The target is a Clostridium transporter with the sequence: MGNLISPSPISAPPNSIPSKSRGYNNIDLTGVNINGNALKGLMFKPIYMWLRDGTEFWCWISYIFSPHLGGFMWDGFRWINFEVDLRKIDVYSD

The starting binder is an antibody Fv: VH: QVQLQESGPGLVKPSQTLSLTCSFSGFSLRSLFTGLGWIRQPSGKGLEWLAHIDYDDKKNYNPSLKSRLTISKDTSKNQVSLKITSVTAADTAVYFCAHLNTQYQAFRYWGQGTLVTVSS VL: DIQMTQSTSSLSASVGDRVTITCRASQSIDDGLNWYQQKPGKAVKLLIYYADKLASGVPSRFSGSGSGTDYTLTISSLQQEDFATYFCQQGKGSPLTFGQGTKLEIK

Backbone model:
């Protein structure tokens, strides 16, 4: 793979949480967006994510390899590595 | 910015129920690794953890006080409440609510505290 | 219950001093130790989490160290605003428990 450098988050996420009702539903033709194409435009910046189990968090998408995406998530103190199955994502917002 | 504010009765008579409310903003109780807890400090004394409620709705109580404690949340109002039944003078303290990071069990942000005095 | 002991209840120091505050757990807490600062009339402030990690917005003169049962908060060059009471707290076991505090006073 050579020497690749992906953008990383360098500061804490925004202080205000977006409204879920104004976010994007993670849906495609089958009702679940398993390819992640709509999320590609939101890579490499802080976005807010709601999972189908109701949990929510700031994250930073560094890669999308269907059926997963990953990068960093904010744990309240720092950005830590995370990966999630695209089928578990309910809503996202920038 | 994260803000927390305790609200309580100030004065409570022995044997009554103490009710406390924490109003908060700047974070969601649904956020991963998030909880909200209650800690008290009698005058000139140390800190005692009472209870916390976590992002997955689990409730955690100090075992020594569990029979007297009830913690609850109202997500629509951004509030968490604590009730302490059958109070005595030993329950006189400053009561704090605090944001808990459940990954590290660390109280990240604290309210200013509210004094509750139990006296007849 | 895991008991947290701060062997020094009060400590006198001068601005510019290096100050060390210790905390001992009654059993191993696997770095599950946090440090707090309390001043009268102010909200309690988290300084260090998970033994040695500096909380955001806390000056770099604060540091934490230790493992197992023995933990230390260090202030490398004491400032006027650092006179306060310092508490340790373990998050390894239930109930969550605090040390009794160490009051840092002006010499």
């Amino acid at each position: 793979m050579g020497n690749l450098i992906s953008p990383s988050p360098i500061s804490a996420p925004p202080n205000s949480i977006p409204s879920k009702s104004r976010g994007y539903n993670n849906i495609d033709l089958t009702g679940v967006n398993i390819n992640g194409n709509a999320l590609k435009g939101l890579m490499f910046k802080p976005i807010y994510m709601w999972l189908r189990d109701g949990t929510e968090f700031w994250c930073w998408i560094s890669y999308i390899f269907s059926p997963h995406l990953g990068g960093f998530m904010w744990d309240g103190f720092r950005w830590i590595n995370f990966e999630v199955d695209l089928r578990k994502i309910d809503v996202y917002s920038d | 910015q994260v803000q927390l504010q305790e609200s309580g009765p100030g004065l409570v008579k022995p044997s009554q129920t103490l009710s406390l409310t924490c109003s908060f903003s700047g974070f969601s109780l649904r956020s991963l690794f998030t909880g909200l807890g209650w800690i008290r400090q009698p005058s000139g004394k140390g800190l005692e953890w009472l209870a916390h409620i976590d992002y997955d709705d689990k409730k955690n109580y100090n075992p020594s006080l569990k029979s007297r404690l009830t913690i609850s949340k109202d997500t629509s109002k951004n509030q968490v409440s604590l009730k302490i039944t059958s109070v005595t003078a030993a329950d006189t303290a400053v009561y704090f609510c605090a944001h808990l990071n459940t990954q590290y069990q660390a109280f990240r942000y604290w309210g200013q505290g509210t004094l509750v005095t139990v006296s007849s | 219950d895991i008991q947290m002991t701060q062997s020094t209840s009060s400590l006198s120091a001068s601005v510019g001093d290096r100050v060390t505050i210790t905390c001992r757990a009654s059993q191993s807490i696997d770095d599950g130790l946090n440090w707090y600062q309390q001043k009268p009339g102010k909200a309690v402030k988290l300084l260090i989490y998970y033994a040695d990690k500096l909380a955001s917005g806390v000056p770099s003169r604060f540091s934490g160290s230790g493992s197992g049962t023995d933990y230390t908060l260090t202030i490398s060059s004491l400032q006027q605003e650092d006179f306060a009471t310092y508490f340790c707290q373990q998050g390894k076991g239930s109930p969550l428990t605090f040390g009794q505090g160490t009051k840092l006073e002006i010499k």

Residues are numbered sequentially along each chain, not by an antibody convention. All structures and binding effects described here are computed, and none is measured.

The site has two main parts. Heavy-chain CDR-H1 lies along the target strand from G54 to W58 and also reaches target Y48, M73 and I80. Heavy-chain CDR-H3 and the light chain meet the target loop from D75 to R78, where several binder side chains gather around target F77.

## Heavy-chain R30G

The first variant carries heavy-chain R30G. The arginine hydrogen-bonds to the backbone of target D53 and G54, rests against G54 and E56, and pairs its own backbone with that of E56. Once R30G is introduced, the Fv is predicted to become a weaker binder. The complex cannot be modelled reliably, but glycine presumably forfeits the side-chain contacts and loosens the loop. The starting design remains the current lead.

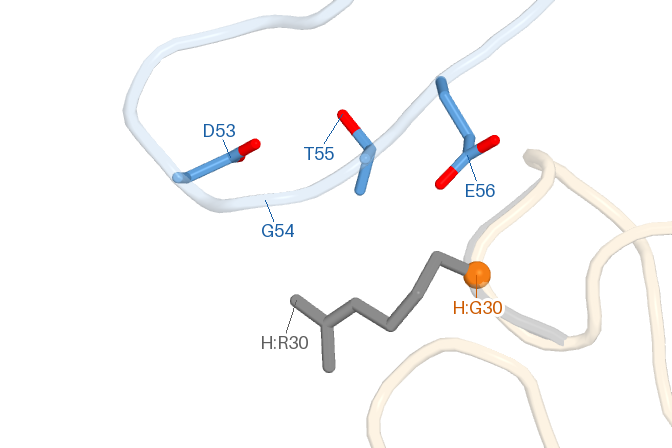
Heavy-chain R30G beside target D53 to E56, with the old side chain gray, the new residue orange and the target blue. Each close-up shows one of several predicted models, with close polar atoms joined by dashes; the description keeps to bonds found in a majority of the models.

## Heavy-chain Y104K

Heavy-chain Y104K replaces a CDR-H3 tyrosine that hydrogen-bonds to target D75 and lies against F77. Once it is introduced, the computed interaction weakens, and the substitution is dropped. No dependable structure results, though lysine is probably a poor replacement for a ring beside target F77.

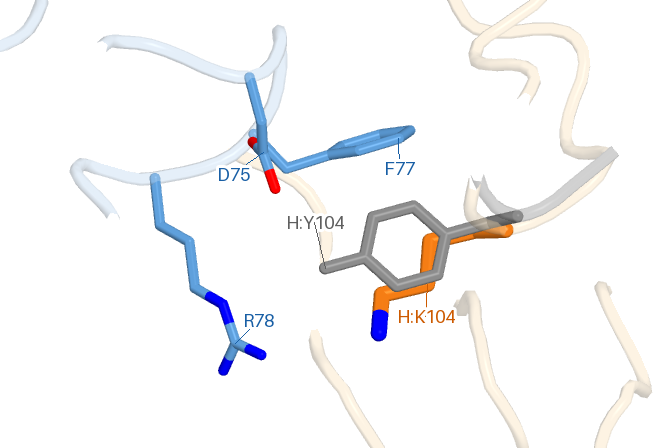
Heavy-chain Y104K with target D75, F77 and R78.

## Heavy-chain R30W

Heavy-chain R30W puts tryptophan in place of the arginine bonded to the backbone of target D53 and G54. When it enters the current lead, predicted binding declines, so arginine stays. The geometry is uncertain, but losses with both glycine and tryptophan suggest that bulk cannot replace arginine's hydrogen bonds.

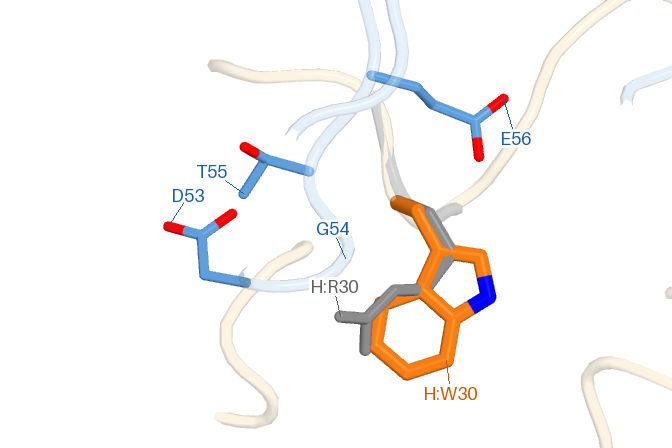
Heavy-chain R30W with target D53 to E56.

## Heavy-chain S31T

Heavy-chain S31T alters a CDR-H1 serine that hydrogen-bonds to target Y48. With it, the Fv is predicted to become a tighter binder, and this variant becomes the current lead. Threonine keeps the bond, while heavy-chain Y104 gains close contact with target D75. The branched side chain may steady the loop, although the local contacts do not explain the gain.

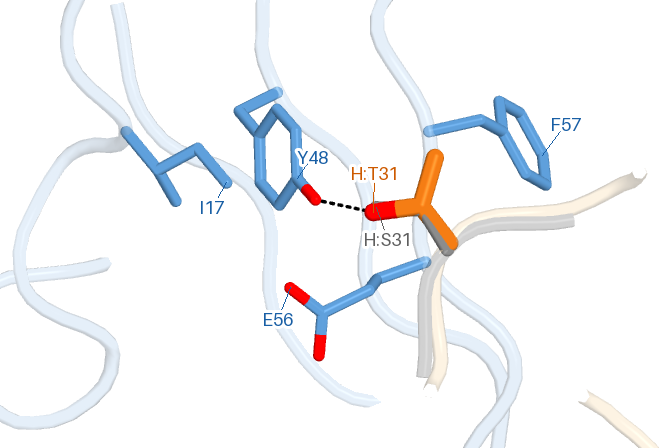
Heavy-chain S31T with target I17, Y48, E56 and F57.

## Heavy-chain L32N

Heavy-chain L32N replaces a leucine that touches target T55, F57 and M73 and shares a backbone hydrogen bond with E56. Once it is introduced, the modelled interaction weakens, and leucine is retained. Asparagine preserves all but the target T55 contact. Its polar amide probably sits poorly against hydrophobic F57 and M73.

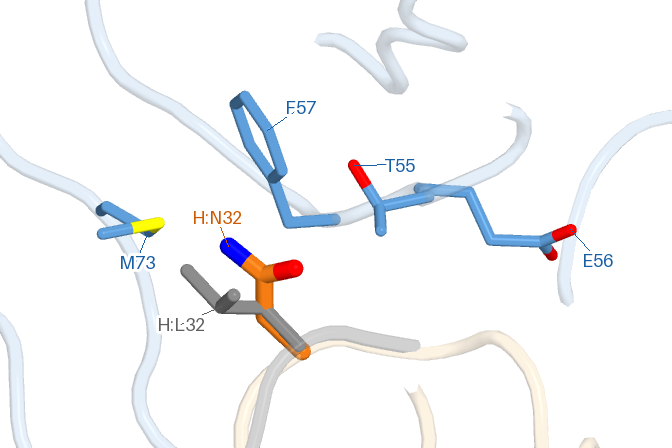
Heavy-chain L32N with target T55, E56, F57 and M73.

## Heavy-chain R30Y and F33I

This variant combines heavy-chain R30Y and F33I. The arginine holds the backbone of target D53 and G54, and the phenylalanine lies across target M73, D75 and I80. When both enter the current lead, predicted binding declines sharply, and neither is kept. There is no trustworthy structure, and the loss could arise from either CDR-H1 position or both.

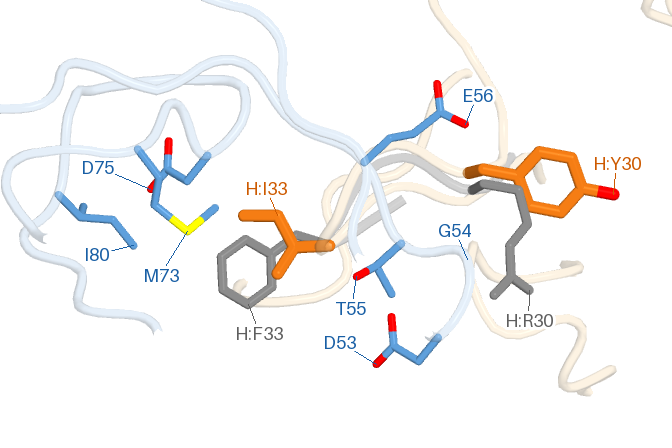
Heavy-chain R30Y and F33I with target D53 to E56, M73, D75 and I80.

## Heavy-chain Y55E and light-chain Y49F

Heavy-chain Y55E changes a CDR-H2 residue touching target T55, while light-chain Y49F changes a framework residue touching target F77. With both, the Fv is expected to become a far weaker binder, and the pair is dropped. The new contacts are uncertain. Glutamate might be repelled by target D53 and E56, but its effect is not isolated.

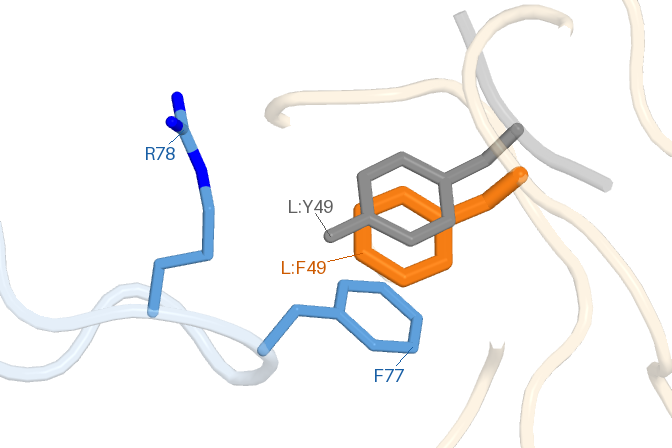
Light-chain Y49F with target F77 and R78.

## Heavy-chain F33M and Y104K

Heavy-chain F33M and Y104K replace the ring against target M73, D75 and I80 and the ring against target D75 and F77, respectively. Once they are introduced, the computed interaction weakens greatly, and the current lead stands. Although no reliable structure emerges, the loss exceeds that from Y104K in the starting design, hinting that heavy-chain F33 also contributes.

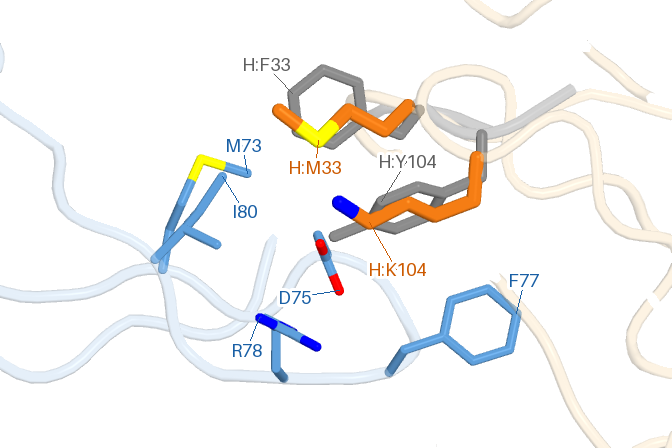
Heavy-chain F33M and Y104K with target M73, D75, F77, R78 and I80.

## Heavy-chain T31R and light-chain Y49F

Heavy-chain T31R replaces the hydrogen-bond partner of target Y48, and light-chain Y49F again alters a ring against target F77. When both enter the current lead, predicted binding holds about steady, and neither is adopted. Arginine only grazes target Y48, E56, W58 and W74, while phenylalanine maintains the F77 contact. Unless the effects cancel, the light-chain hydroxyl is dispensable, which would implicate heavy-chain Y55E in the earlier loss.

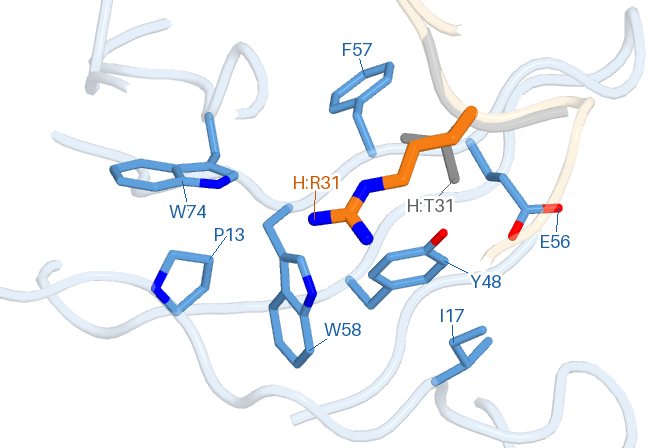
Heavy-chain T31R with target residues including Y48, E56, W58 and W74.

## Heavy-chain Q103Y and R108K

Heavy-chain Q103Y and R108K both lie in CDR-H3. In the current lead, the glutamine merely brushes target D75 and I80, while the arginine bonds to the target G76 backbone and touches F77. With both substitutions, the Fv is predicted to become a weaker binder, so they are set aside. Tyrosine meets target I80 and lysine reproduces arginine's contacts, but heavy-chain R30 no longer rests on target G54. These changes do not identify the substitution responsible.

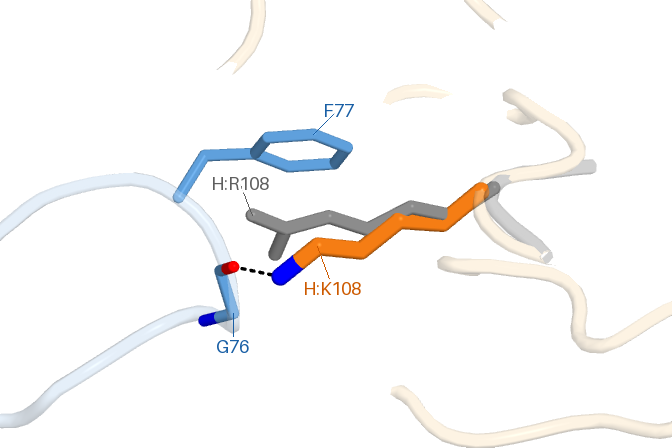
Heavy-chain R108K with target G76 and F77.

## Heavy-chain Q103R

Heavy-chain Q103R replaces the same glutamine, loosely placed by target D75 and I80. Once it is introduced, the modelled interaction strengthens, and the substitution is carried forward. Arginine settles against both residues and forms a salt bridge with D75. This pairing of opposite charges is the likely source of the gain.

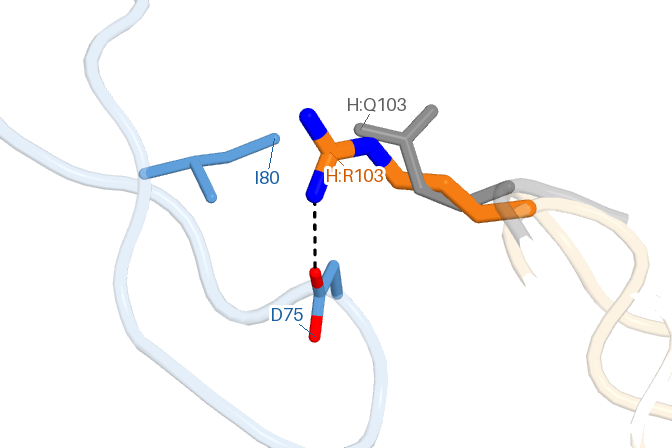
Heavy-chain Q103R with target D75 and I80.

## Light-chain K53N

Light-chain K53N replaces a CDR-L2 lysine lying against the similarly charged target R78. When it enters the current lead, predicted binding holds roughly steady, and lysine stays. Asparagine trades the charge conflict for a hydrogen bond to R78. Water may screen this position enough that neither matters much.

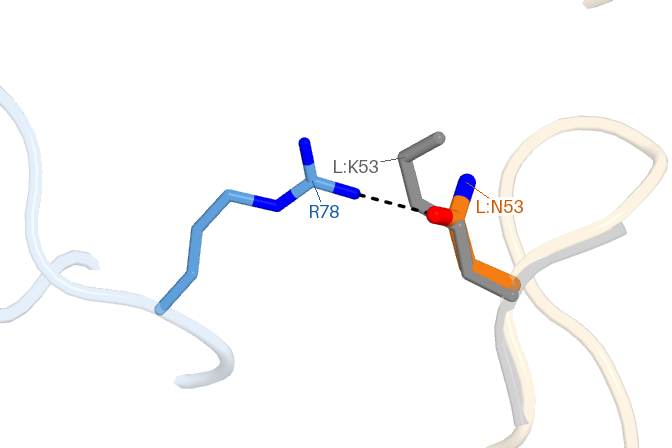
Light-chain K53N with target R78.

## Heavy-chain L32A and A106V

Heavy-chain L32A shortens the leucine now touching target F57 and M73, and heavy-chain A106V enlarges a CDR-H3 alanine without a persistent target contact. With both, the Fv is predicted to become a tighter binder, and the pair joins the current lead. Alanine loses target M73 but retains F57 and the E56 backbone bond, while valine reaches target F77. That added hydrophobic contact may outweigh the lost one, but neither substitution is tested alone.

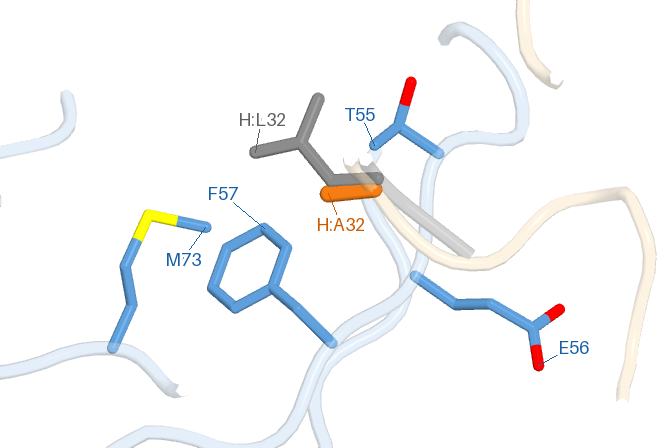
Heavy-chain L32A with target T55, E56, F57 and M73.

## Heavy-chain T31Y

Heavy-chain T31Y replaces the threonine hydrogen-bonded to target Y48. Once it is introduced, the computed interaction strengthens, and tyrosine is carried forward. Its ring nestles among target Y48, E56, F57 and W58, and it hydrogen-bonds to the backbone of W58 and W74. A rigid ring with a polar tip apparently fills a space that arginine only skimmed.

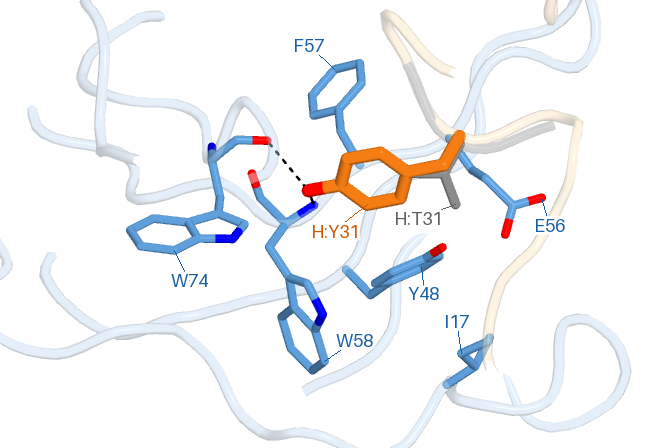
Heavy-chain T31Y with target I17, Y48, E56, F57, W58 and W74.

## Heavy-chain R103Y

Heavy-chain R103Y replaces the arginine that touches target I80 and forms a salt bridge with D75. When it enters the current lead, predicted binding declines steeply, so arginine remains. Tyrosine keeps only the I80 contact, supporting the inference that engaging target D75 matters most here.

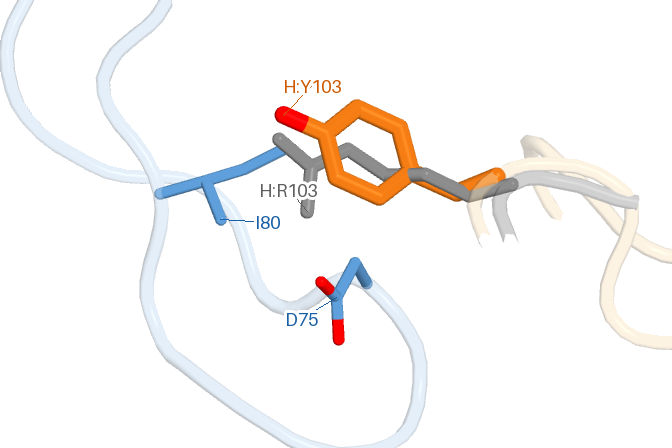
Heavy-chain R103Y with target D75 and I80.

## Heavy-chain R30N and Y31F

Heavy-chain R30N and Y31F alter two residues bonded to the target backbone, the first at D53 and G54 and the second at W58 and W74. With both, the Fv is expected to become a much weaker binder, and the pair is dropped. Asparagine engages only target E56, retaining the backbone pairing, while phenylalanine touches target I17, Y48 and E56. The missing side-chain hydrogen bonds probably account for the decline, though each position's share is unknown.

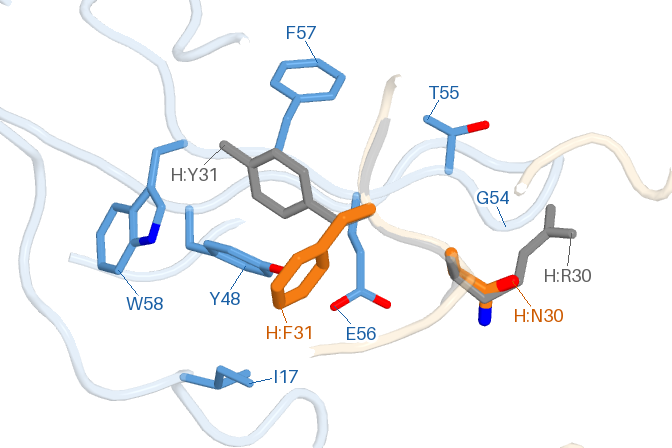
Heavy-chain R30N and Y31F with target I17, Y48 and G54 to W58.

## Heavy-chain Y55Q

Heavy-chain Y55Q replaces the tyrosine resting on target T55. Once it is introduced, the modelled interaction persists essentially unaltered, and tyrosine is retained. Glutamine hydrogen-bonds to T55, while heavy-chain R30 loses its bond to target D53 and its close fit against G54. These changes may offset one another.

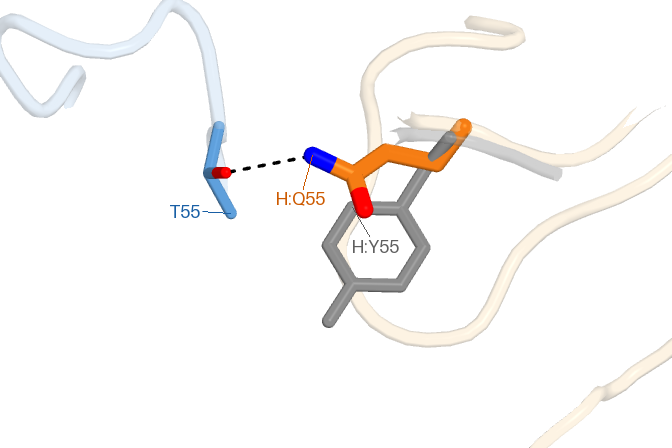
Heavy-chain Y55Q with target T55.

## The resulting design and its interface

The best-ranked design carries heavy-chain S31Y, L32A, Q103R and A106V, and is predicted to bind far better than the start, with a confidently modelled interface. Its sequence is: VH: QVQLQESGPGLVKPSQTLSLTCSFSGFSLRYAFTGLGWIRQPSGKGLEWLAHIDYDDKKNYNPSLKSRLTISKDTSKNQVSLKITSVTAADTAVYFCAHLNTRYQVFRYWGQGTLVTVSS VL: DIQMTQSTSSLSASVGDRVTITCRASQSIDDGLNWYQQKPGKAVKLLIYYADKLASGVPSRFSGSGSGTDYTLTISSLQQEDFATYFCQQGKGSPLTFGQGTKLEIK

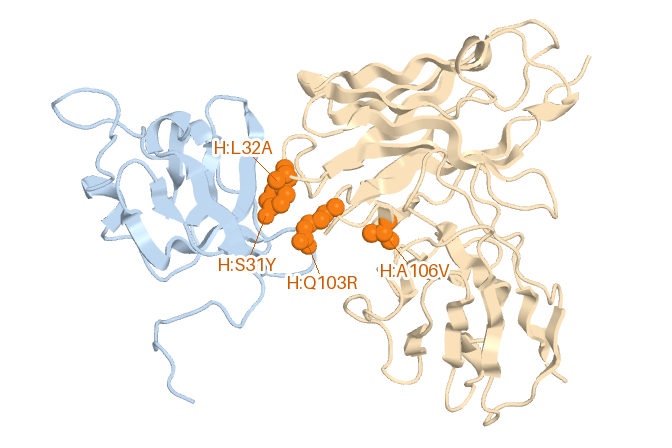
The final complex, with the target pale blue, the binder pale orange and the side chains that differ from the start as orange spheres.

Along the target strand, the predictions favor side chains that hydrogen-bond to the target backbone: arginine at heavy-chain 30 and tyrosine at 31. A nonpolar residue, which can be small, suits heavy-chain 32, and paired substitutions suggest keeping phenylalanine at 33. Heavy-chain 55 accepts tyrosine or glutamine.

At the target loop, they favor arginine at heavy-chain 103 opposite target D75, and tyrosine at heavy-chain 104 spanning target D75 and F77. Hydrophobic enclosure of F77, including valine at heavy-chain 106, appears helpful, whereas relieving the like charge at light-chain 53 brings little.

The heavy-chain choices to avoid are glycine or tryptophan at 30, asparagine at 32, tyrosine at 103, lysine at 104 and, less certainly, an acidic side chain at 55.